# Nanobody design against a HicB-like antitoxin

The surface covered by the binder was made up of a loop near the target's N-terminus, neighbouring strands and one side of a helix, with aromatic and aliphatic side chains lying among acidic ones. The target was a HicB-like antitoxin domain-containing protein from Vibrionaceae, and the sequence used may represent just one domain of it.

Target sequence: MIYWTEIEEPYKGFTIYIDENPDAYRGGFEFCISNGTTILEQGLTADLESAFSTAQKWVDDYLIIPQFD

The binder was a nanobody (VHH) of 119 residues, with the starting sequence: EVQLVESGGGLVQPGGSLRLSCAASGRTSLVYAMGWFRQAPGQEREFVALISIFTGRTDYSDSAKGRFTISRDNAKNTVYLQMNSLKPEDTGVYFCAAAALIGGSTVYWGQGTQVTVSS

Predicted starting complex, target first:
Amino acid sequence: MIYWTEIEEPYKGFTIYIDENPDAYRGGFEFCISNGTTILEQGLTADLESAFSTAQKWVDDYLIIPQFD
Amino acid sequence: EVQLVESGGGLVQPGGSLRLSCAASGRTSLVYAMGWFRQAPGQEREFVALISIFTGRTDYSDSAKGRFTISRDNAKNTVYLQMNSLKPEDTGVYFCAAAALIGGSTVYWGQGTQVTVSS
């Protein structure tokens, strides 16, 4: 579900969260990827569109790459 | 800042159709969602439909489901609300809204366009 006061995007069973970089001097955007209980990945990008595309690519790769112990 | 201009409202008979448009301008690269709200006289403004700019995922109010469709023109900063099977209770002012990540999450509103459904 999309909320008007935050960016929270479901994607292939994960949730992608995006916010402005808390370090205002560095700028950019932070994405976080959750499976509902755990944050599995996070990162920074220079612009908002890149935050979405990078997070989506991470999920796509995660679903394809075999998971070993 | 983000500016929103609605169009396409009018008078229509019950069962008819209308298509609303909302053009966004300004800092639109920071807009992550756009949608429609409506307000009937004496009522609070209520959610109608929402579209995610980056994923295209949509959400609808219970009253809009099955009758209204929100869509976006990928080449333009424009969203549409196709309203079918209109009922008198759909009458109201329809507002476009855009959520942008500008100093936190901020919602921008259009001026509204009147939709009247009457015999």

Residues were numbered sequentially along each chain, without an antibody numbering scheme. All structures and effects on binding came from computation, not measurement. Each design was made from the running best, initially the starting nanobody, and compared with it.

## The three binding loops

The first design paired Y32L with A33K in CDR1, and the predicted effect on affinity was detrimental. An aromatic ring gave way to a branched aliphatic group, and the methyl group next door to a long, positively charged chain. Neither this design nor the starting nanobody could be placed reliably on the target, so contacts offered no explanation.

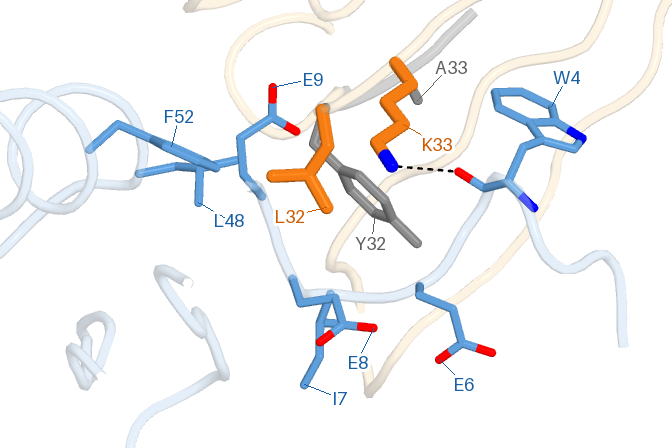
Y32L and A33K near target Trp4, Ile7, Leu48 and Phe52, with old side chains in gray, new ones in orange and target residues in blue. These views use one predicted model apiece and draw its polar contacts as dashes; only those that persist from model to model count as bonds in the text.

R57L in CDR2 with L101Y in CDR3 was modelled as a probable impairment. The pair removed a positive charge and replaced a leucine with a bulkier phenol ring. Losing arginine might have been unhelpful against so acidic a target, but with no dependable binding geometry this remained conjecture.

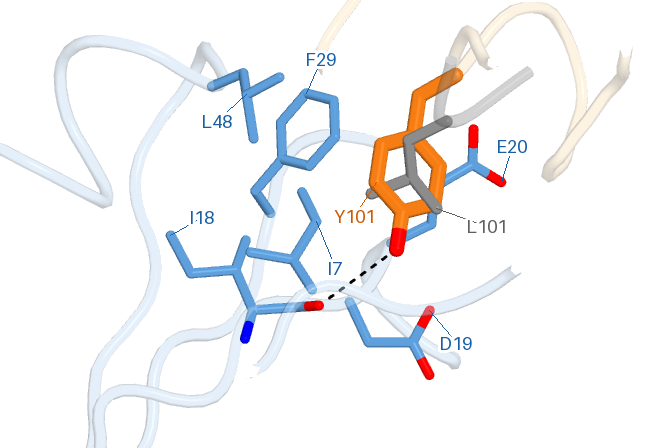
L101Y with target Ile7, Asp19, Glu20, Phe29 and Leu48.

Under Y32R in CDR1 and L101Q in CDR3, predicted binding was worse. Both edits exchanged largely hydrophobic side chains for more polar ones, which are generally costlier to bury. The nanobody's position remained uncertain, and no particular contact could be blamed.

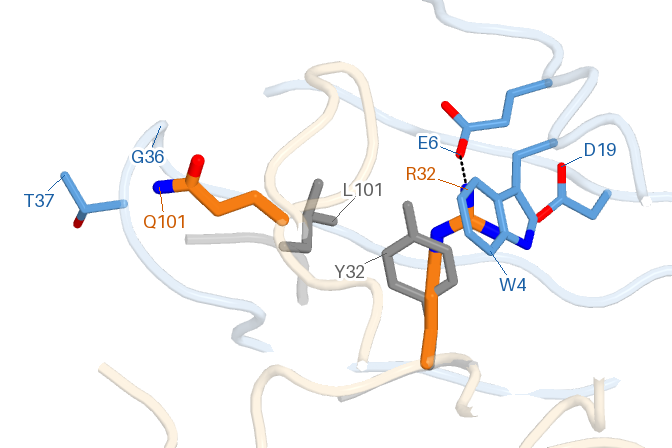
Y32R and L101Q with target Trp4, Glu6, Asp19, Gly36 and Thr37.

For I51P in CDR2 with S105L in CDR3, the computed effect on affinity was detrimental. Proline restricts the backbone and lacks an amide hydrogen, so it may have disturbed the strand leading into CDR2, while leucine took a hydroxyl out of CDR3. There was again no trustworthy complex in which to check either idea.

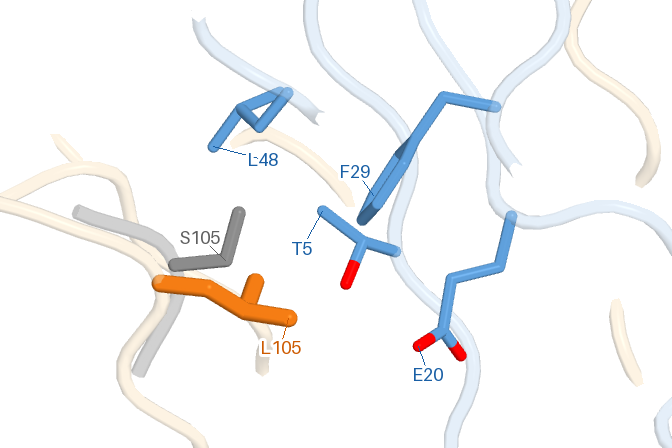
S105L with target Thr5, Glu20, Phe29 and Leu48.

Y32I in CDR1 with T55S in CDR2 was predicted to impair binding. Isoleucine replaced a flat ring with a side chain branched close to the backbone, and serine kept threonine's hydroxyl without its methyl group. No clear docking arrangement emerged to explain the result, and the starting nanobody was still the running best.

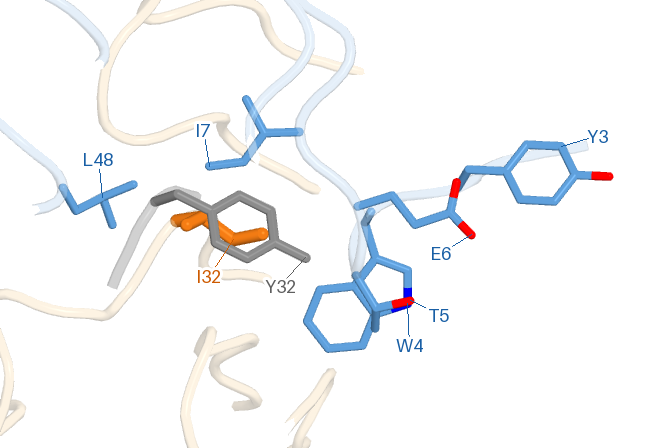
Y32I with target Tyr3, Trp4, Glu6, Ile7 and Leu48.

Under S52G in CDR2 and A97G at the base of CDR3, predicted binding was better, and both edits were carried forward. The nanobody now took up a well-defined position on the target. Binder Gly52 made no consistent contact, and Gly97 only grazed target Trp4, so direct interactions did not explain the gain. Removing the side chains may have given the loops the room or backbone freedom to settle, although the share of each edit was unknown.

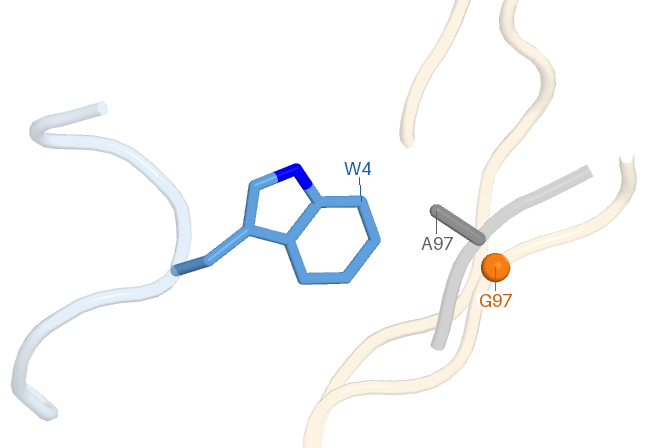
A97G with target Trp4.

## Around the target's aromatic residues

The expected effect of D59W in CDR2 on affinity was strongly detrimental. Binder Asp59 had made only glancing contact with target Tyr3, and with tryptophan there the complex was no longer well defined. A nearby target ring was evidently not enough to make this a site for a large aromatic. The indole may not have fitted, or the aspartate may have mattered within the nanobody itself.

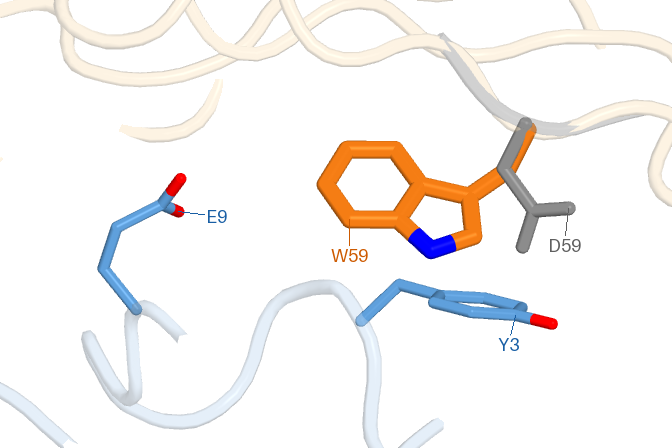
D59W with target Tyr3 and Glu9.

L101P in CDR3 was modelled as a severe impairment. Binder Leu101 had rested against target Asp19, Glu20 and Phe29, whereas the proline variant found no reliable placement. Proline has less reach than leucine and constrains the backbone, so it plausibly both gave up hydrophobic contact with the Phe29 ring and reshaped the loop.

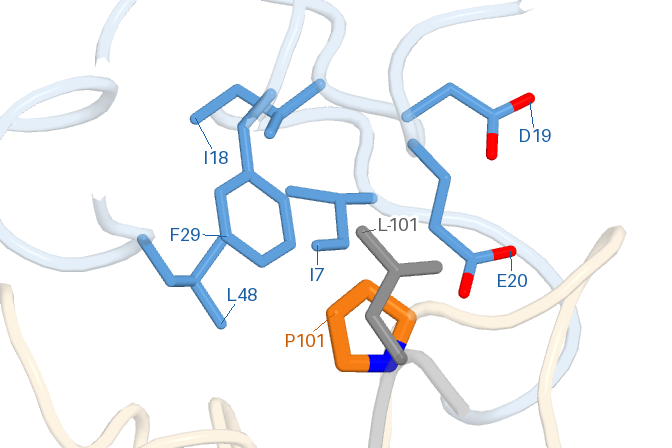
L101P with target Ile7, Asp19, Glu20, Phe29 and Leu48.

Under Y32H and G35R, both in CDR1, predicted binding was far worse. Binder Tyr32 had formed a hydrogen bond to the backbone of target Trp4 and lain against Ile7 and Phe52, while binder Gly35 had just brushed Trp4. The variant had no settled binding mode. Histidine offered less hydrophobic surface, and arginine added bulk and charge close to the target's indole, so either could have been responsible.

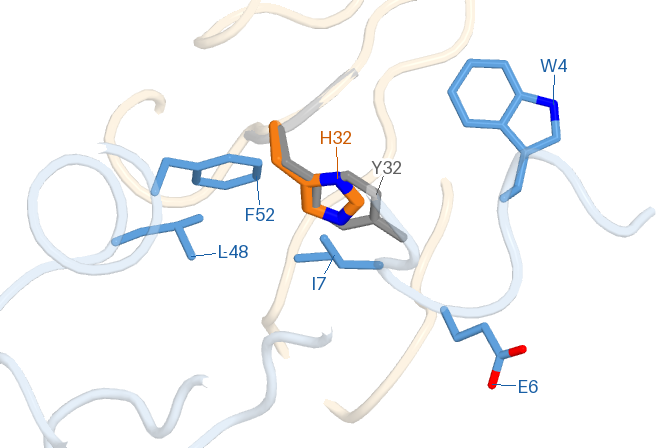
Y32H with target Trp4, Glu6, Ile7, Leu48 and Phe52.

For S29G in CDR1 with G97D in CDR3, the predicted effect on affinity was strongly detrimental. Binder Ser29 had lightly touched target Leu48, as binder Gly97 had target Trp4, and after the edits the docking became uncertain. Such faint contacts hardly accounted for so large a loss. A carboxylate crowded in beside Trp4 was one possible cause, and a looser CDR1 was another.

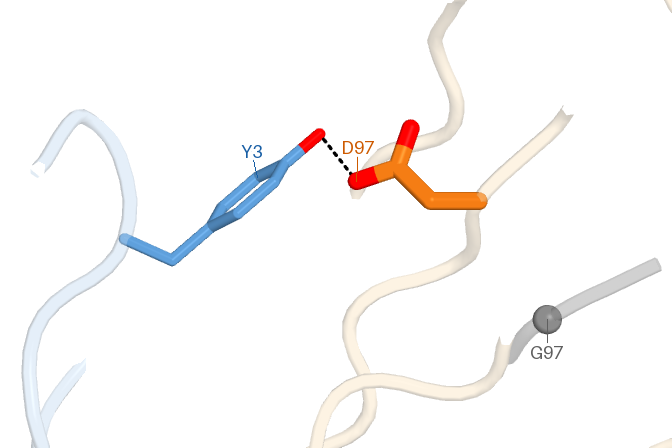
G97D with target Tyr3.

Y32W in CDR1 with G103R in CDR3 was modelled as a probable improvement, and the design became the running best. Binder Trp32 gave up the tyrosine's hydrogen bond to the Trp4 backbone, but kept the packing against target Ile7 and Phe52 and extended it to Trp4, Glu6 and Leu48. Binder Arg103 bonded to target Glu20 through its backbone, just as glycine had, and formed no salt bridge. Elsewhere, binder Phe37 in the framework came to rest on target Tyr3, and binder Ser105 gained a hydrogen bond to the Trp4 backbone. The broader ring seemed to suit this largely hydrophobic patch, but neither edit was tried alone.

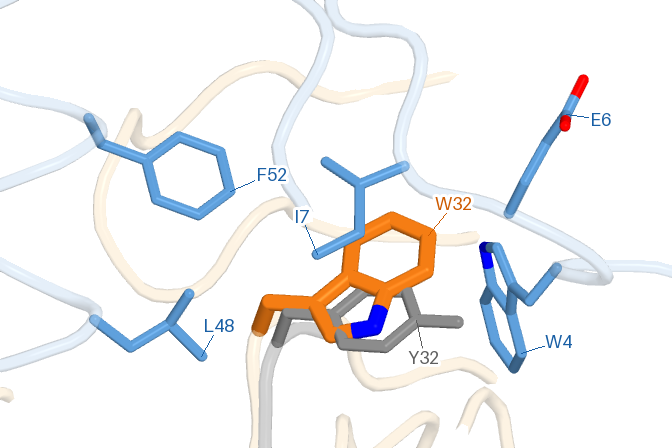
Y32W with target Trp4, Glu6, Ile7, Leu48 and Phe52.

## CDR3 along the target's N-terminal loop

Under L101R and S105P, both in CDR3, computed binding was far worse. Binder Leu101 had by then been nestled among target Ile7, Asp19, Glu20, Phe29 and Leu48. Binder Ser105 had lain against target Thr5 and hydrogen-bonded to the backbone of Trp4 and Thr5. No dependable complex remained after the edits. Arginine may have been a poor match for the hydrophobic part of its site despite the nearby acids, while proline removed a hydroxyl and could have distorted the loop.

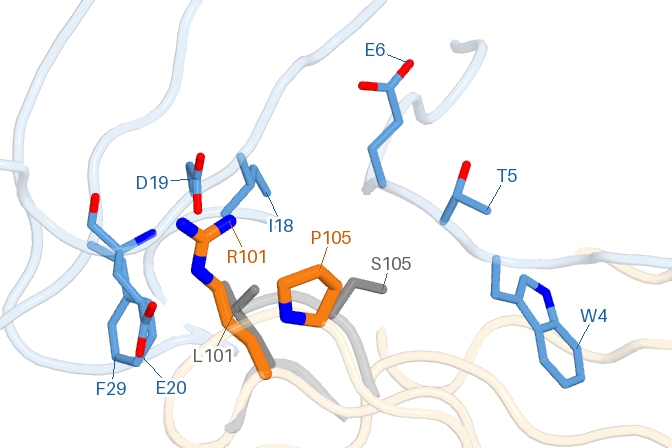
L101R and S105P with target Trp4, Thr5, Asp19, Glu20 and Phe29.

The predicted effect of S105E alone on affinity was detrimental. It removed the serine that had bonded to the backbone of target Trp4 and Thr5, and left the nanobody's placement unresolved. Glutamate may have been too long for such a close approach, and its charge was probably unwelcome near target Glu6.

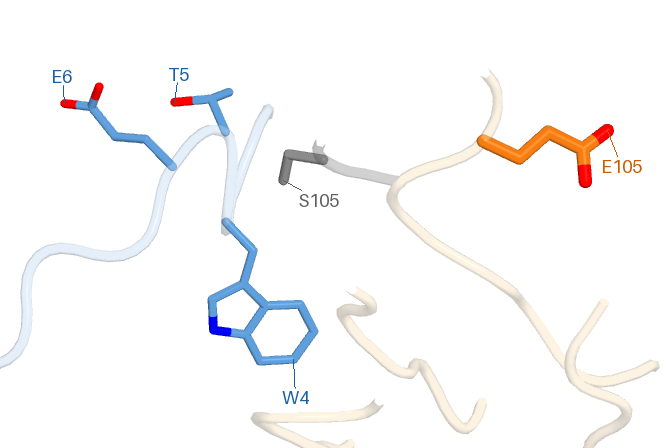
S105E with target Trp4, Thr5 and Glu6.

S105N, at the same position, was predicted to improve binding and was carried forward. Binder Asn105 still lay against target Thr5, but the serine's hydrogen bonds to the target backbone disappeared, as did the contact between binder Leu101 and target Ile7. The contacts therefore did not explain the gain. The result did suggest that those hydrogen bonds were dispensable, and that glutamate had suffered from its length or charge more than from their loss.

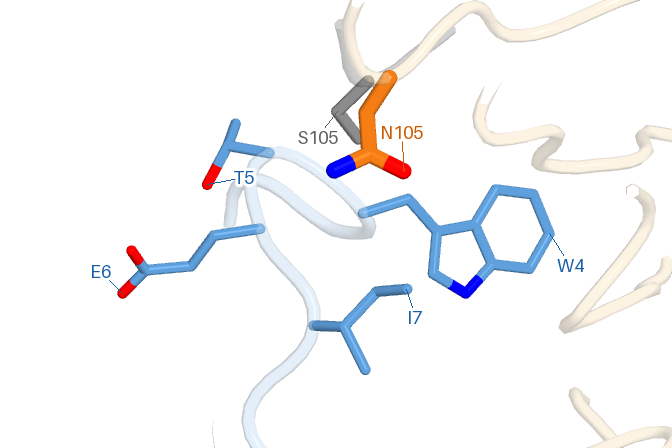
S105N with target Trp4, Thr5, Glu6 and Ile7.

Under V107A, further along CDR3, expected binding was worse. Binder Val107 had pressed against target Trp4, whereas alanine made no lasting contact with the target. Since this was the only edit, the likeliest reading was that valine's branches helped cover the indole and a lone methyl group could not reach it.

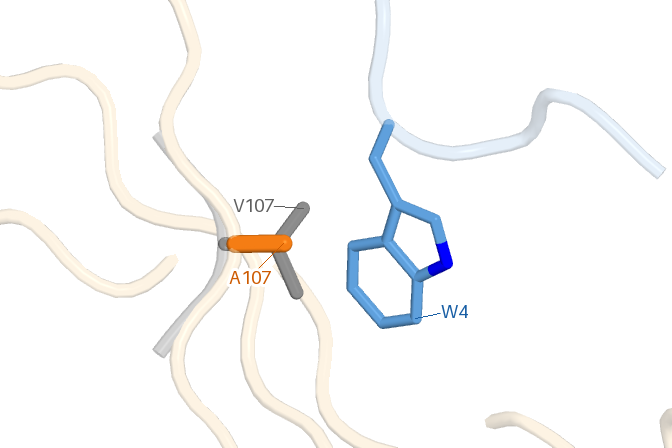
V107A with target Trp4.

## The Trp4 site and the neighbouring strands and helix

For A33V in CDR1 with L50M in CDR2, the computed effect on affinity was beneficial, and both edits entered the running best. Binder Val33 sat against target Trp4 as alanine had, now with a larger hydrophobic side chain. Binder Leu50 had leaned on target Tyr3, whereas Met50 only skimmed Trp4, and binder Trp32 lost its contact with target Leu48. A snugger fit around Trp4 might have outweighed those losses, but the contacts neither established this nor separated the two edits.

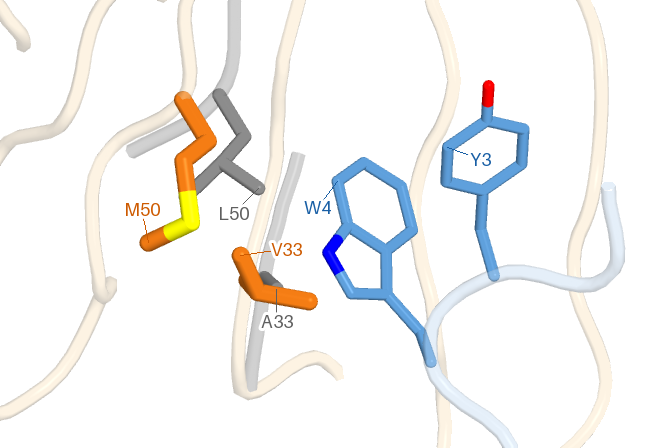
A33V and L50M with target Tyr3 and Trp4.

V33W in CDR1 with T55Y in CDR2 was modelled as a severe impairment. Binder Val33 had adjoined target Trp4, while binder Thr55 had hydrogen-bonded to target Glu9 and packed against both Glu9 and Phe52. With two large aromatics in their place, the nanobody no longer docked convincingly. Both compact residues had already reached the target, so overcrowding at either site was a reasonable inference.

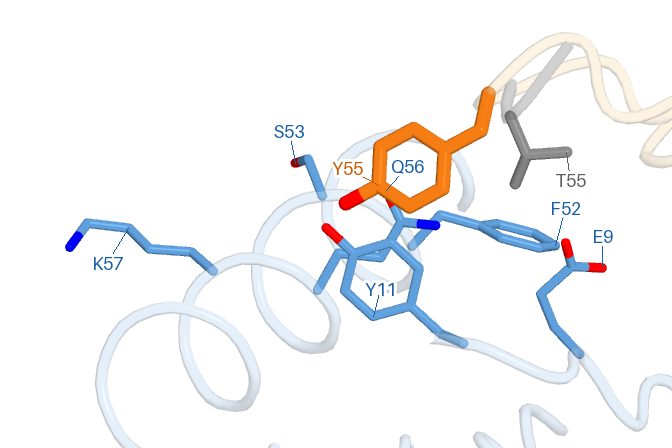
T55Y with target Glu9, Tyr11, Phe52 and Gln56.

Under G35L in CDR1 and L101I in CDR3, predicted binding was far worse. Binder Gly35 had been at the very edge of contact with target Trp4, and binder Leu101 had met target Asp19, Glu20, Phe29 and Leu48. The variant lacked a reliable binding geometry. Isoleucine preserved hydrophobicity but moved the branch toward the backbone, while leucine added bulk where there had been no side chain. The earlier design containing G35R also fitted a shortage of room at position 35, although it too had carried a second edit.

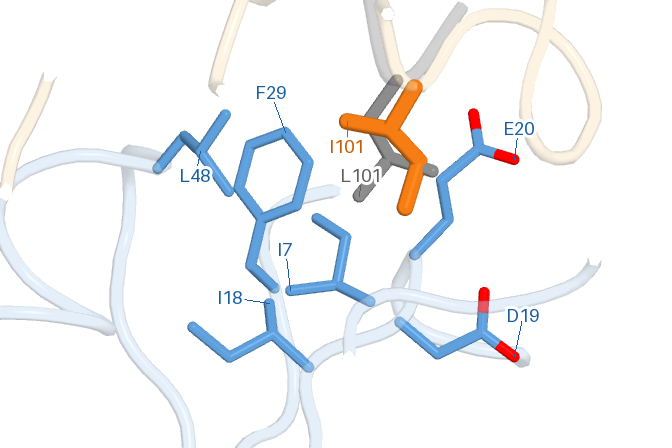
L101I with target Ile7, Asp19, Glu20, Phe29 and Leu48.

The predicted effect of L101E in CDR3 on affinity was strongly detrimental. Leucine's packing against target Asp19, Glu20, Phe29 and Leu48 gave way to an ill-defined complex. Glutamate probably suited neither half of this site, because the acidic residues would repel it and the hydrophobic ones could not compensate for burying its charge.

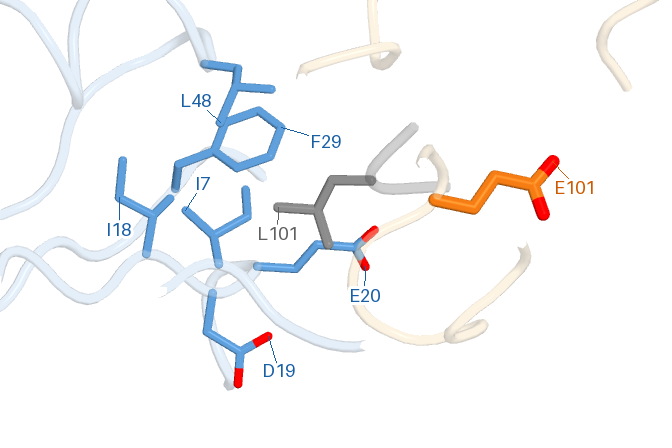
L101E with target Ile7, Asp19, Glu20, Phe29 and Leu48.

## The whole interface

The best design overall was the one that added A33V and L50M to the earlier S52G, A97G, Y32W, G103R and S105N. It was predicted to bind far better than the starting nanobody, and its modelled interface was well defined.

Final sequence: EVQLVESGGGLVQPGGSLRLSCAASGRTSLVWVMGWFRQAPGQEREFVAMIGIFTGRTDYSDSAKGRFTISRDNAKNTVYLQMNSLKPEDTGVYFCGAAALIRGNTVYWGQGTQVTVSS

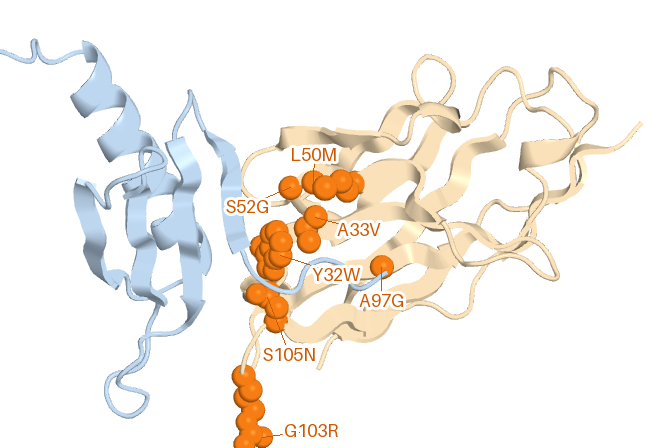
The whole final complex, with the target in pale blue, the binder in pale orange and the side chains that differ from the start as orange spheres.

The predictions favored a binder that surrounded target Trp4 with hydrophobic side chains, supplied here by Trp32, Val33, Phe37, Ala99 and Val107. The broad ring of binder Trp32 also reached target Glu6, Ile7 and Phe52, and framework Phe37 covered target Tyr3. At a second site, binder Leu101 and Leu30 met target Phe29, while binder Phe54 lay on the target's helix at Leu48, Glu49 and Phe52. Single edits supported leucine at 101 and valine at 107, whereas the case for Trp32 and Val33 rested on paired edits.

Polar contacts completed the favored interface. Target Glu9 took a hydrogen bond from binder Thr55 and formed a salt bridge with binder Arg57, which also rested on target Pro10. Target Glu20 was held by the backbone of binder Arg103 and Gly104. Beside target Thr5, the preferred residue at binder position 105 was the compact, neutral and polar asparagine.

The predictions also favored keeping glycine at binder positions 35, 52 and 97, though only on evidence from paired edits. They went against proline at 101, glutamate at 101 or 105, tryptophan at 59 and trimming Val107 to alanine, and against putting large aromatics at 33 and 55 together.